Researcher: The target is a SmpA / OmlA family protein from Cesiribacter andamanensis.

Target sequence: MSMRLLPILMLLLTGCSAEQDIQAWGRQYRQQQDYQSLKQVVARFPAGADTAYLSRLLGDPINMGFDYHYLVDSTGPDGCPVGAVFHISPEGTIDHWWLDQICE

Starting binder sequence: GLEIYVSILPRDDYYKLAILILVIKDDGTVEPFFEFYYYPFEKIDDLYKFIEDLYNKYKNVKDFRFFVKEVN

This is the structural model for those sequences.
Amino acid sequence: MSMRLLPILMLLLTGCSAEQDIQAWGRQYRQQQDYQSLKQVVARFPAGADTAYLSRLLGDPINMGFDYHYLVDSTGPDGCPVGAVFHISPEGTIDHWWLDQICE
Amino acid sequence: GLEIYVSILPRDDYYKLAILILVIKDDGTVEPFFEFYYYPFEKIDDLYKFIEDLYNKYKNVKDFRFFVKEVN
């Protein structure tokens, strides 16, 4: 029995697109709201995305008007909630985003 | 340049402001940025005075843009 087909199948499985990776992390965030998944989404977030894409990826946001917040289940060193902020340009696209404490 | 985004967030008996400041460098990259929160504003006139003072503080900065909206 030849094992040469197994390496080819393994290459196909590892050839998943970057879009599939961010979608998997986004799905995990929607289910668990964990820091790791949100960190991975923020690190991979594509330039030029709009709020519809963002909401499909991470779910319903905390709407702050010019930005959307997505919290995780941990706190930062100052005791503030931790979350991602996605800034919405006047044209309706996400142009800046980051993950940090959100100290109101 | 400098951009300031002011979100007016109504609550049951007061207003909250969320203020985002973006510094935009000549190559188009954005240096962070702070989001600040100011509350409570129980009188709308005090809120508008605060916003006006914020605008006046930065109005002479090169390539300054200032955006205000009420959420809901």

Modeller: All structures and binding outcomes here are computational predictions, and none has been measured.

Researcher: The binder's Val6 grazes target Phe66. Does predicted binding get better or worse with Val6 to Trp?

Modeller: Much worse, most likely. No reliable complex emerges, perhaps because the bulky ring does not fit there.

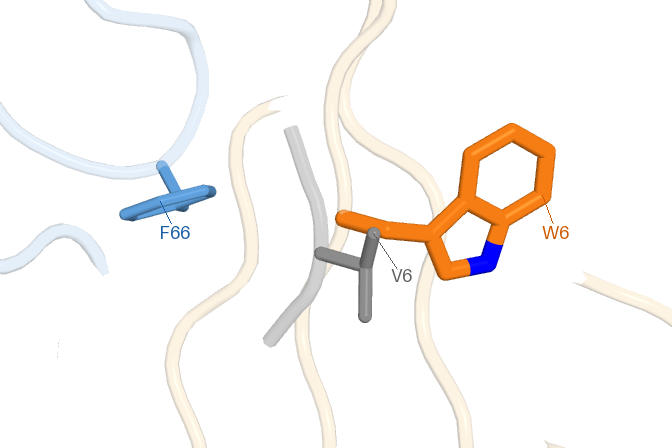
Val6 to Trp near Phe66, with the old side chain gray, the new one orange and target residues blue. Throughout, dashed lines are the polar contacts of just the one model drawn; some don't hold up in repeat predictions, and the text doesn't count them.

Researcher: Val30 rests against target His96, while Glu35 hydrogen-bonds to target His69 near the similarly charged Asp67. Is Val30 to Ser with Glu35 to Leu tighter or looser?

Modeller: Looser, by prediction. Ser30 hydrogen-bonds to His96, and Leu35 meets target Trp98 but cannot bond to His69. Neither substitution can be blamed separately.

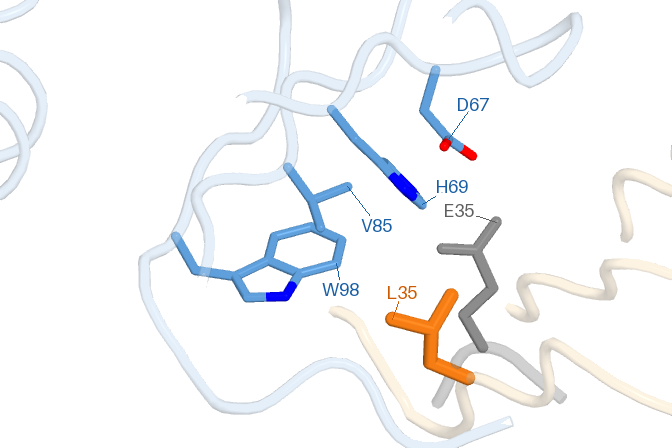
Glu35 to Leu near target Asp67, His69, Val85 and Trp98.

Researcher: Leu9 contacts target Met64, Leu22 target His87, and Lys69 target Gly65 and Phe66, while Val71 skims that loop. Do Leu9 to Ala, Leu22 to Phe, Lys69 to Ile and Val71 to Tyr affect binding?

Modeller: Yes, they are predicted to weaken it greatly. The binder's placement becomes uncertain, leaving the cause unclear.

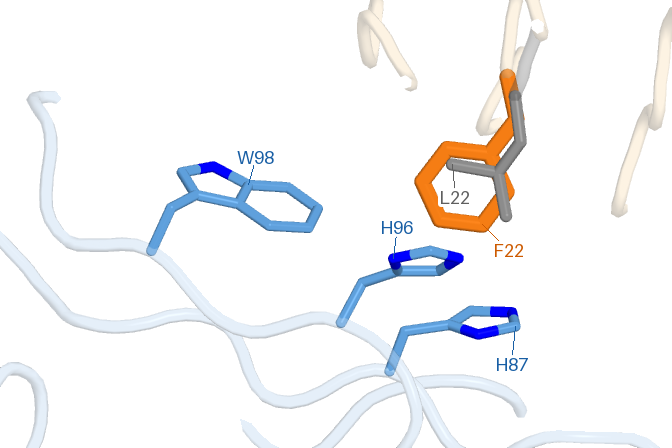
Leu22 to Phe near target His87, His96 and Trp98.

Researcher: Leu20, on the binder's second strand, lies against target His87 and Trp98. Does Leu20 to Asn weaken or strengthen the association?

Modeller: It weakens the modelled association severely, with no dependable pose. A small polar amide is probably a poor partner for those rings.

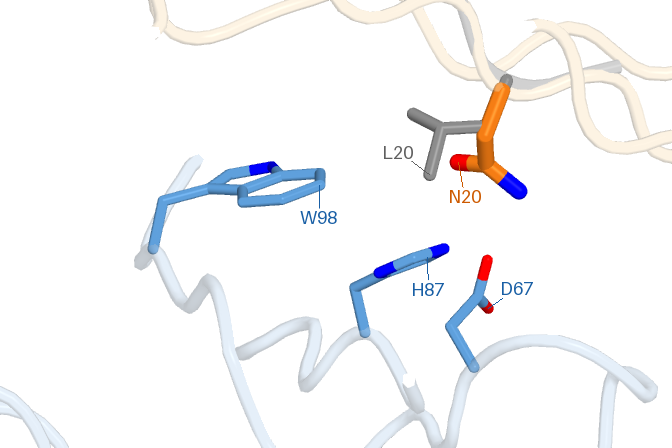
Leu20 to Asn, overlaid on the earlier pose, near target Asp67, His87 and Trp98.

Researcher: Tyr37 covers target Met64 and Ile102 through Glu104. Is Tyr37 to Thr enhancing, neutral or detrimental?

Modeller: Detrimental to predicted affinity. Thr37 makes no lasting contact, probably being too short, although the binder's Phe36 takes over some of the packing.

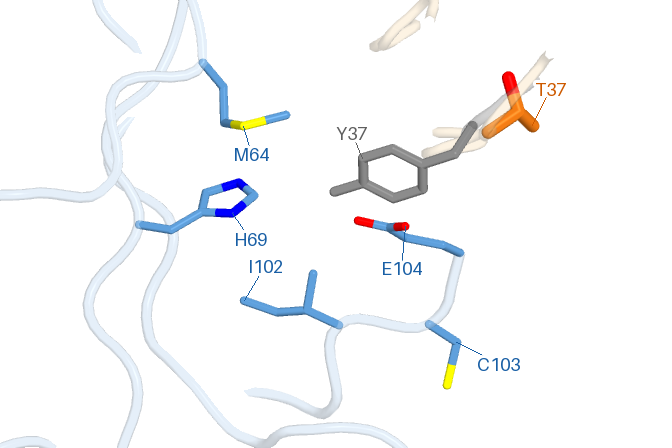
Tyr37 to Thr near target Met64, Ile102, Cys103 and Glu104.

Researcher: Lys69 lies along target Gly65 and Phe66, hydrogen-bonding to the Gly65 backbone. Does Lys69 to Tyr outperform the running best?

Modeller: No, they are expected to perform alike, so the starting design stays. Tyr69 keeps the packing without the hydrogen bond, suggesting that bond is replaceable.

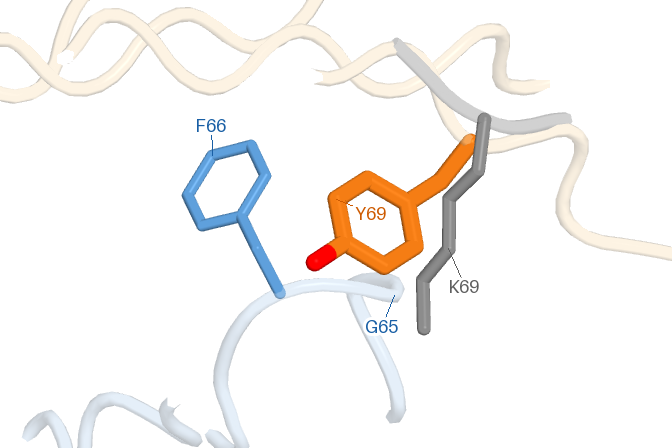
Lys69 to Tyr near target Gly65 and Phe66.

Researcher: With Leu20 on target His87 and Trp98, and Lys69 on the target loop, is binding better or worse after Leu20 to Tyr plus Lys69 to Ile?

Modeller: Worse, most likely. Both keep their packing partners, though Ile69 lacks the backbone bond. The contacts do not settle which is responsible.

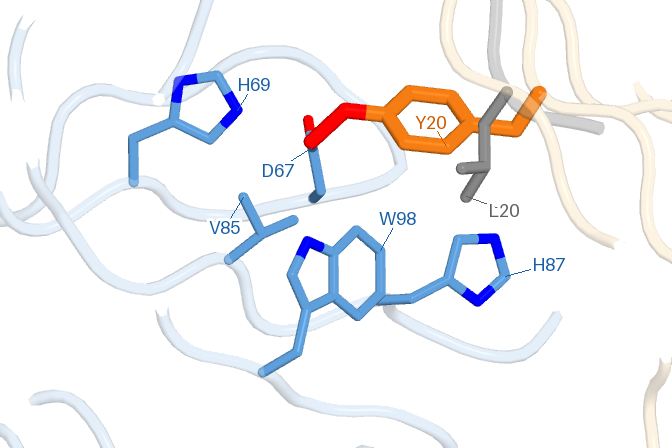
Leu20 to Tyr near target Asp67, His87 and Trp98.

Researcher: Tyr5, on the first strand, nestles against target Phe66, His87 and Pro90. Is Tyr5 to Leu tighter or looser?

Modeller: Far looser in the prediction, without a credible pose. This cluster of rings may need a broad aromatic partner.

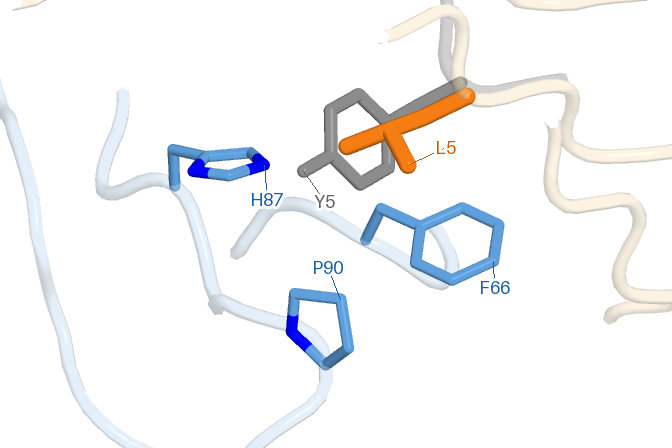
Tyr5 to Leu near target Phe66, His87 and Pro90.

Researcher: Val30 contacts target His96, and Lys43 sits in a binder loop without a lasting target contact. Do Val30 to Ser and Lys43 to Glu do anything to binding?

Modeller: Yes, they strengthen predicted binding, and both enter the running best. Ser30 packs and hydrogen-bonds with His96, while Glu43 stays clear. The binder's Phe34 gains target Asp67, Val85 and Trp98, and Glu35 leaves Asp67 and His69. The new bond may help, but Ser30 also appeared in a losing candidate, so credit stays with the pair.

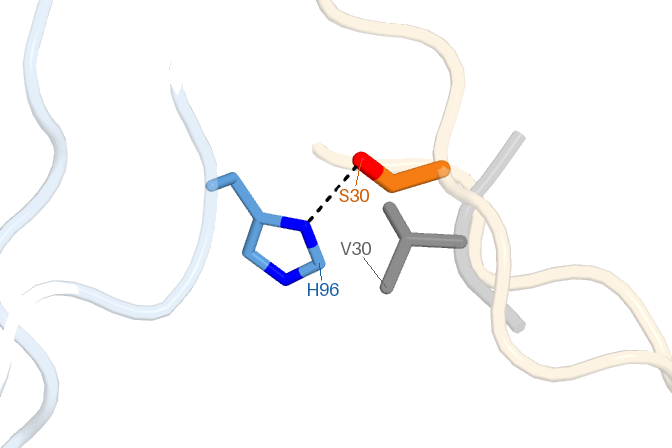
Val30 to Ser near target His96.

Researcher: Phe36 now touches target Cys103 and Glu104, while Val6, Leu20 and Lys69 keep their partners. Do Val6 to Thr, Leu20 to Pro, Phe36 to Gln and Lys69 to Ala weaken or strengthen association?

Modeller: They weaken it sharply in the model, with no trustworthy pose. Proline could disrupt the strand, though its effect is not isolated.

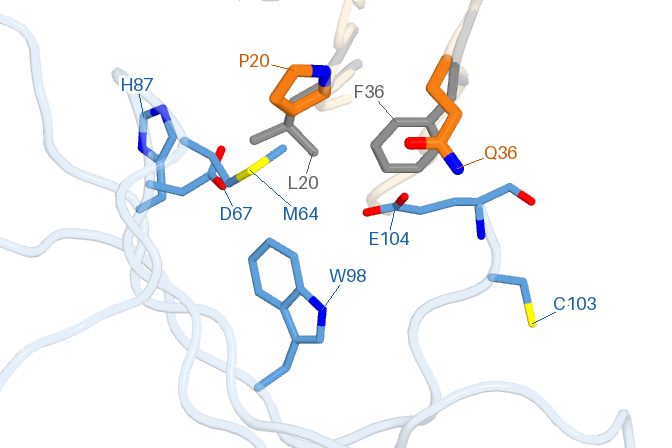
Leu20 to Pro and Phe36 to Gln, overlaid on the earlier pose, near target His87, Trp98, Cys103 and Glu104.

Researcher: Ser7 hydrogen-bonds to the target's Met64 backbone, and Phe67 contacts target Phe66 and Pro90. How would you classify Val6 to Ile, Ser7 to Thr, Phe67 to Asn and Lys69 to Tyr together?

Modeller: Highly detrimental, as computed, with no settled pose. Tyr69 was tolerated alone earlier, so suspicion falls on the others, perhaps the loss of Phe67's ring.

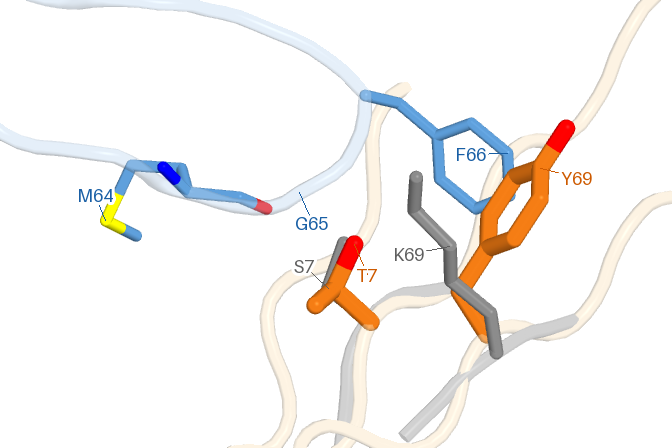
Lys69 to Tyr and Ser7 to Thr, overlaid on the earlier pose, near target Met64, Gly65 and Phe66.

Researcher: Lys16 forms a salt bridge with target Glu104, and Arg65 brushes target Pro90. Does combining Lys16 to Asn, Leu20 to Gln, Arg65 to Ile and Lys69 to Ile outperform the running best?

Modeller: No, it is predicted to underperform badly, and its pose is unreliable. Removing the bridge's positive charge and making position 20 polar are both plausible causes.

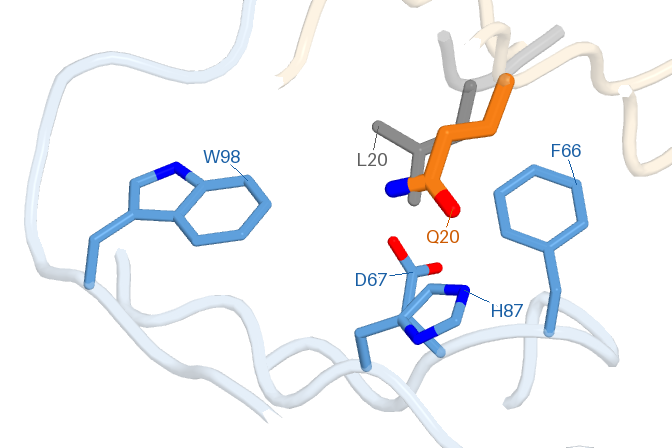
Leu20 to Gln near target Phe66, Asp67, His87 and Trp98.

Researcher: Tyr5 contacts target Phe66 and His87, Leu9 target Met64, and Tyr38 just reaches target Glu104. Is binding better or worse with Tyr5 to Ile, Leu9 to Gln, Leu20 to Phe and Tyr38 to Trp?

Modeller: Much worse, most likely, with no convincing complex. That fits a need for Tyr5's ring, although any of the four could contribute.

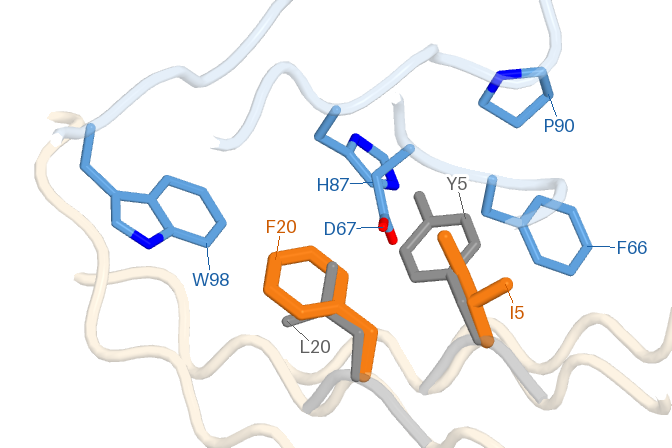
Leu20 to Phe and Tyr5 to Ile, overlaid on the earlier pose, near target Phe66, His87, Pro90 and Trp98.

Researcher: Leu20 still spans target His87 and Trp98. Is Leu20 to Ala tighter or looser?

Modeller: Looser, as modelled. Ala20 only skims target Asp67 and His87 and misses Trp98, so a nonpolar side chain apparently needs enough reach too.

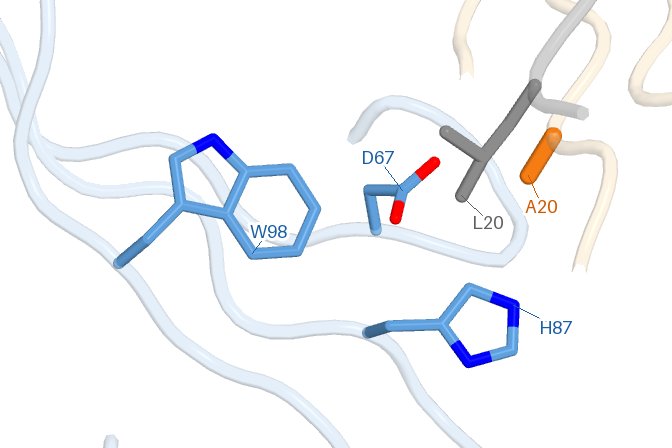
Leu20 to Ala near target Asp67, His87 and Trp98.

Researcher: Phe36 leans on target Cys103 and Glu104. Does Phe36 to Asn affect binding at all?

Modeller: Not really, it is predicted to be neutral and is not kept. Asn36 loses those contacts, but the binder's Tyr5 regains target Pro90 and Ser7 bonds to the Phe66 backbone, possibly compensating.

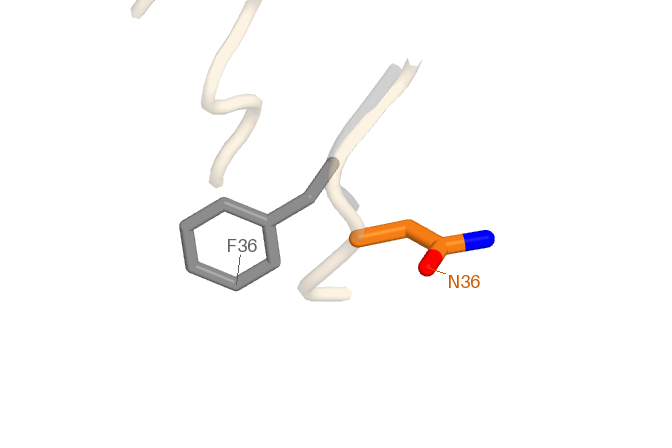
Phe36 to Asn, with the old binder overlaid on the new pose and no target residue near enough to draw.

Researcher: Arg65, on the fourth strand, only brushes target Pro90. Does Arg65 to Leu weaken or strengthen association?

Modeller: It weakens the predicted association greatly. Leu65 has no stable target contact, and the binder's Phe34 and Phe36 lose some packing. So marginal an original contact does not explain the size of the drop.

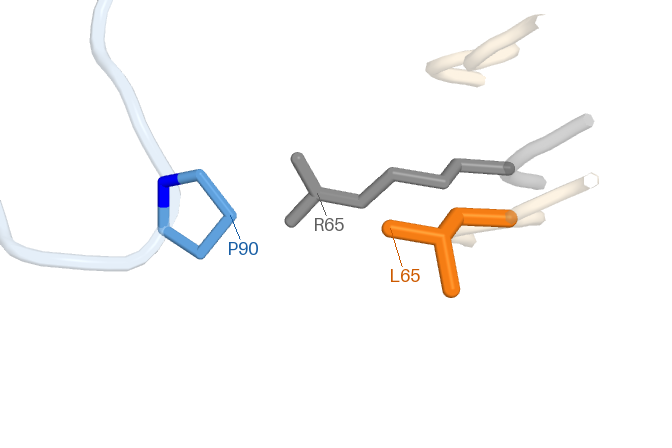
Arg65 to Leu near target Pro90.

Researcher: Ala18, on the second strand, scarcely reaches target Met64. Is Ala18 to Arg enhancing, neutral or detrimental?

Modeller: Enhancing, by prediction, and it joins the running best. The pose shifts, and Arg18 packs against target Met64, Asp67 and His69, forming a salt bridge with Asp67. Its length and positive charge probably suit that acidic spot.

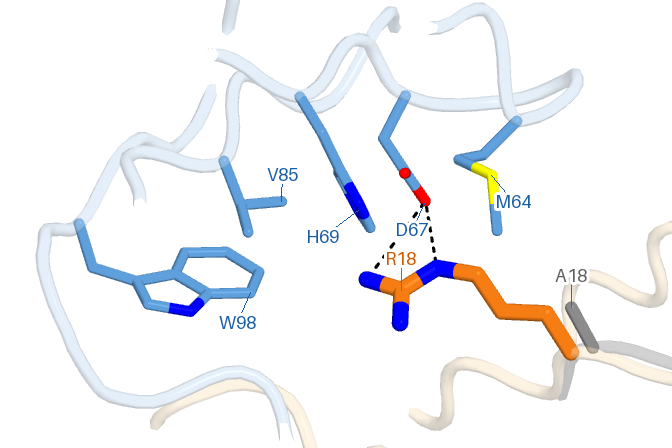
Ala18 to Arg near target Met64, Asp67 and His69.

Researcher: Leu9 touches target Met64, while Phe34, Phe36 and the loop residue Phe41 now lack lasting target contacts. Does Leu9 to Ile with Phe34 to Met, Phe36 to Tyr and Phe41 to Lys outperform the running best?

Modeller: Yes, it is expected to, and all four carry forward. Ile9 keeps Met64, Met34 reaches target Ile102, Tyr36 meets target Cys103 and Glu104, and Lys41 stays clear. Wider coverage of the target's tail may help, but no substitution earns individual credit.

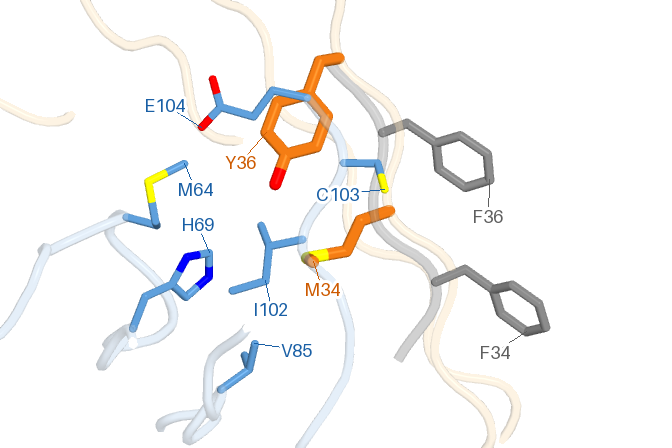
Phe36 to Tyr and Phe34 to Met, with the old binder overlaid on the new pose, near target Ile102, Cys103 and Glu104.

Researcher: Leu20 remains against target His87 and Trp98. Is binding better or worse with Leu20 to Lys?

Modeller: Much worse, most likely. Lys20 forms a salt bridge with target Asp67 and hydrogen-bonds to His87, but it and the binder's Leu22 both lose their packing on His87 and Trp98. Polar bonds apparently cannot replace that nonpolar cover.

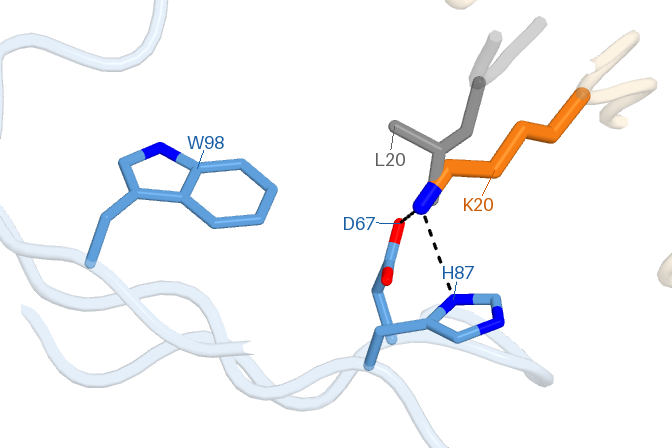
Leu20 to Lys near target Asp67, His87 and Trp98.

Researcher: Which design is best overall?

Modeller: The one carrying Ile9, Arg18, Ser30, Met34, Tyr36, Lys41 and Glu43. It has a confident modelled interface and is predicted to bind far better than the start.

Final binder sequence: GLEIYVSIIPRDDYYKLRILILVIKDDGTSEPFMEYYYYPKEEIDDLYKFIEDLYNKYKNVKDFRFFVKEVN

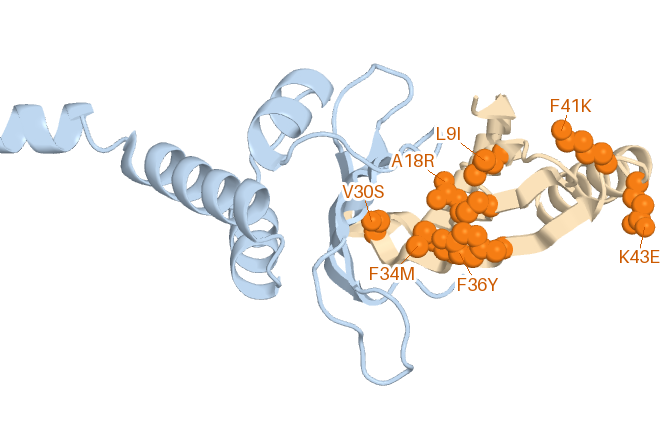
The final complex, with the target pale blue, the binder pale orange and substituted side chains as orange spheres.

Researcher: What does this target want from a binder?

Modeller: The predictions favor medium-sized nonpolar cover for target His87 and Trp98, supplied by binder Leu20 and Leu22. They favor aromatic rings around target Phe66, as with Tyr5 and Phe67, and a long positive side chain at 18 for target Asp67. The best design also pairs Lys16 with target Glu104, Ile9 with Met64, Ser30 with His96, and Met34 and Tyr36 with the tail, though their separate contributions are uncertain.

Binder positions 36 and 69 tolerated some change. The predictions argue against shrinking Leu20 or making it polar or charged, removing Tyr5's ring, shortening Tyr37, putting Trp at 6, or replacing Arg65 with Leu.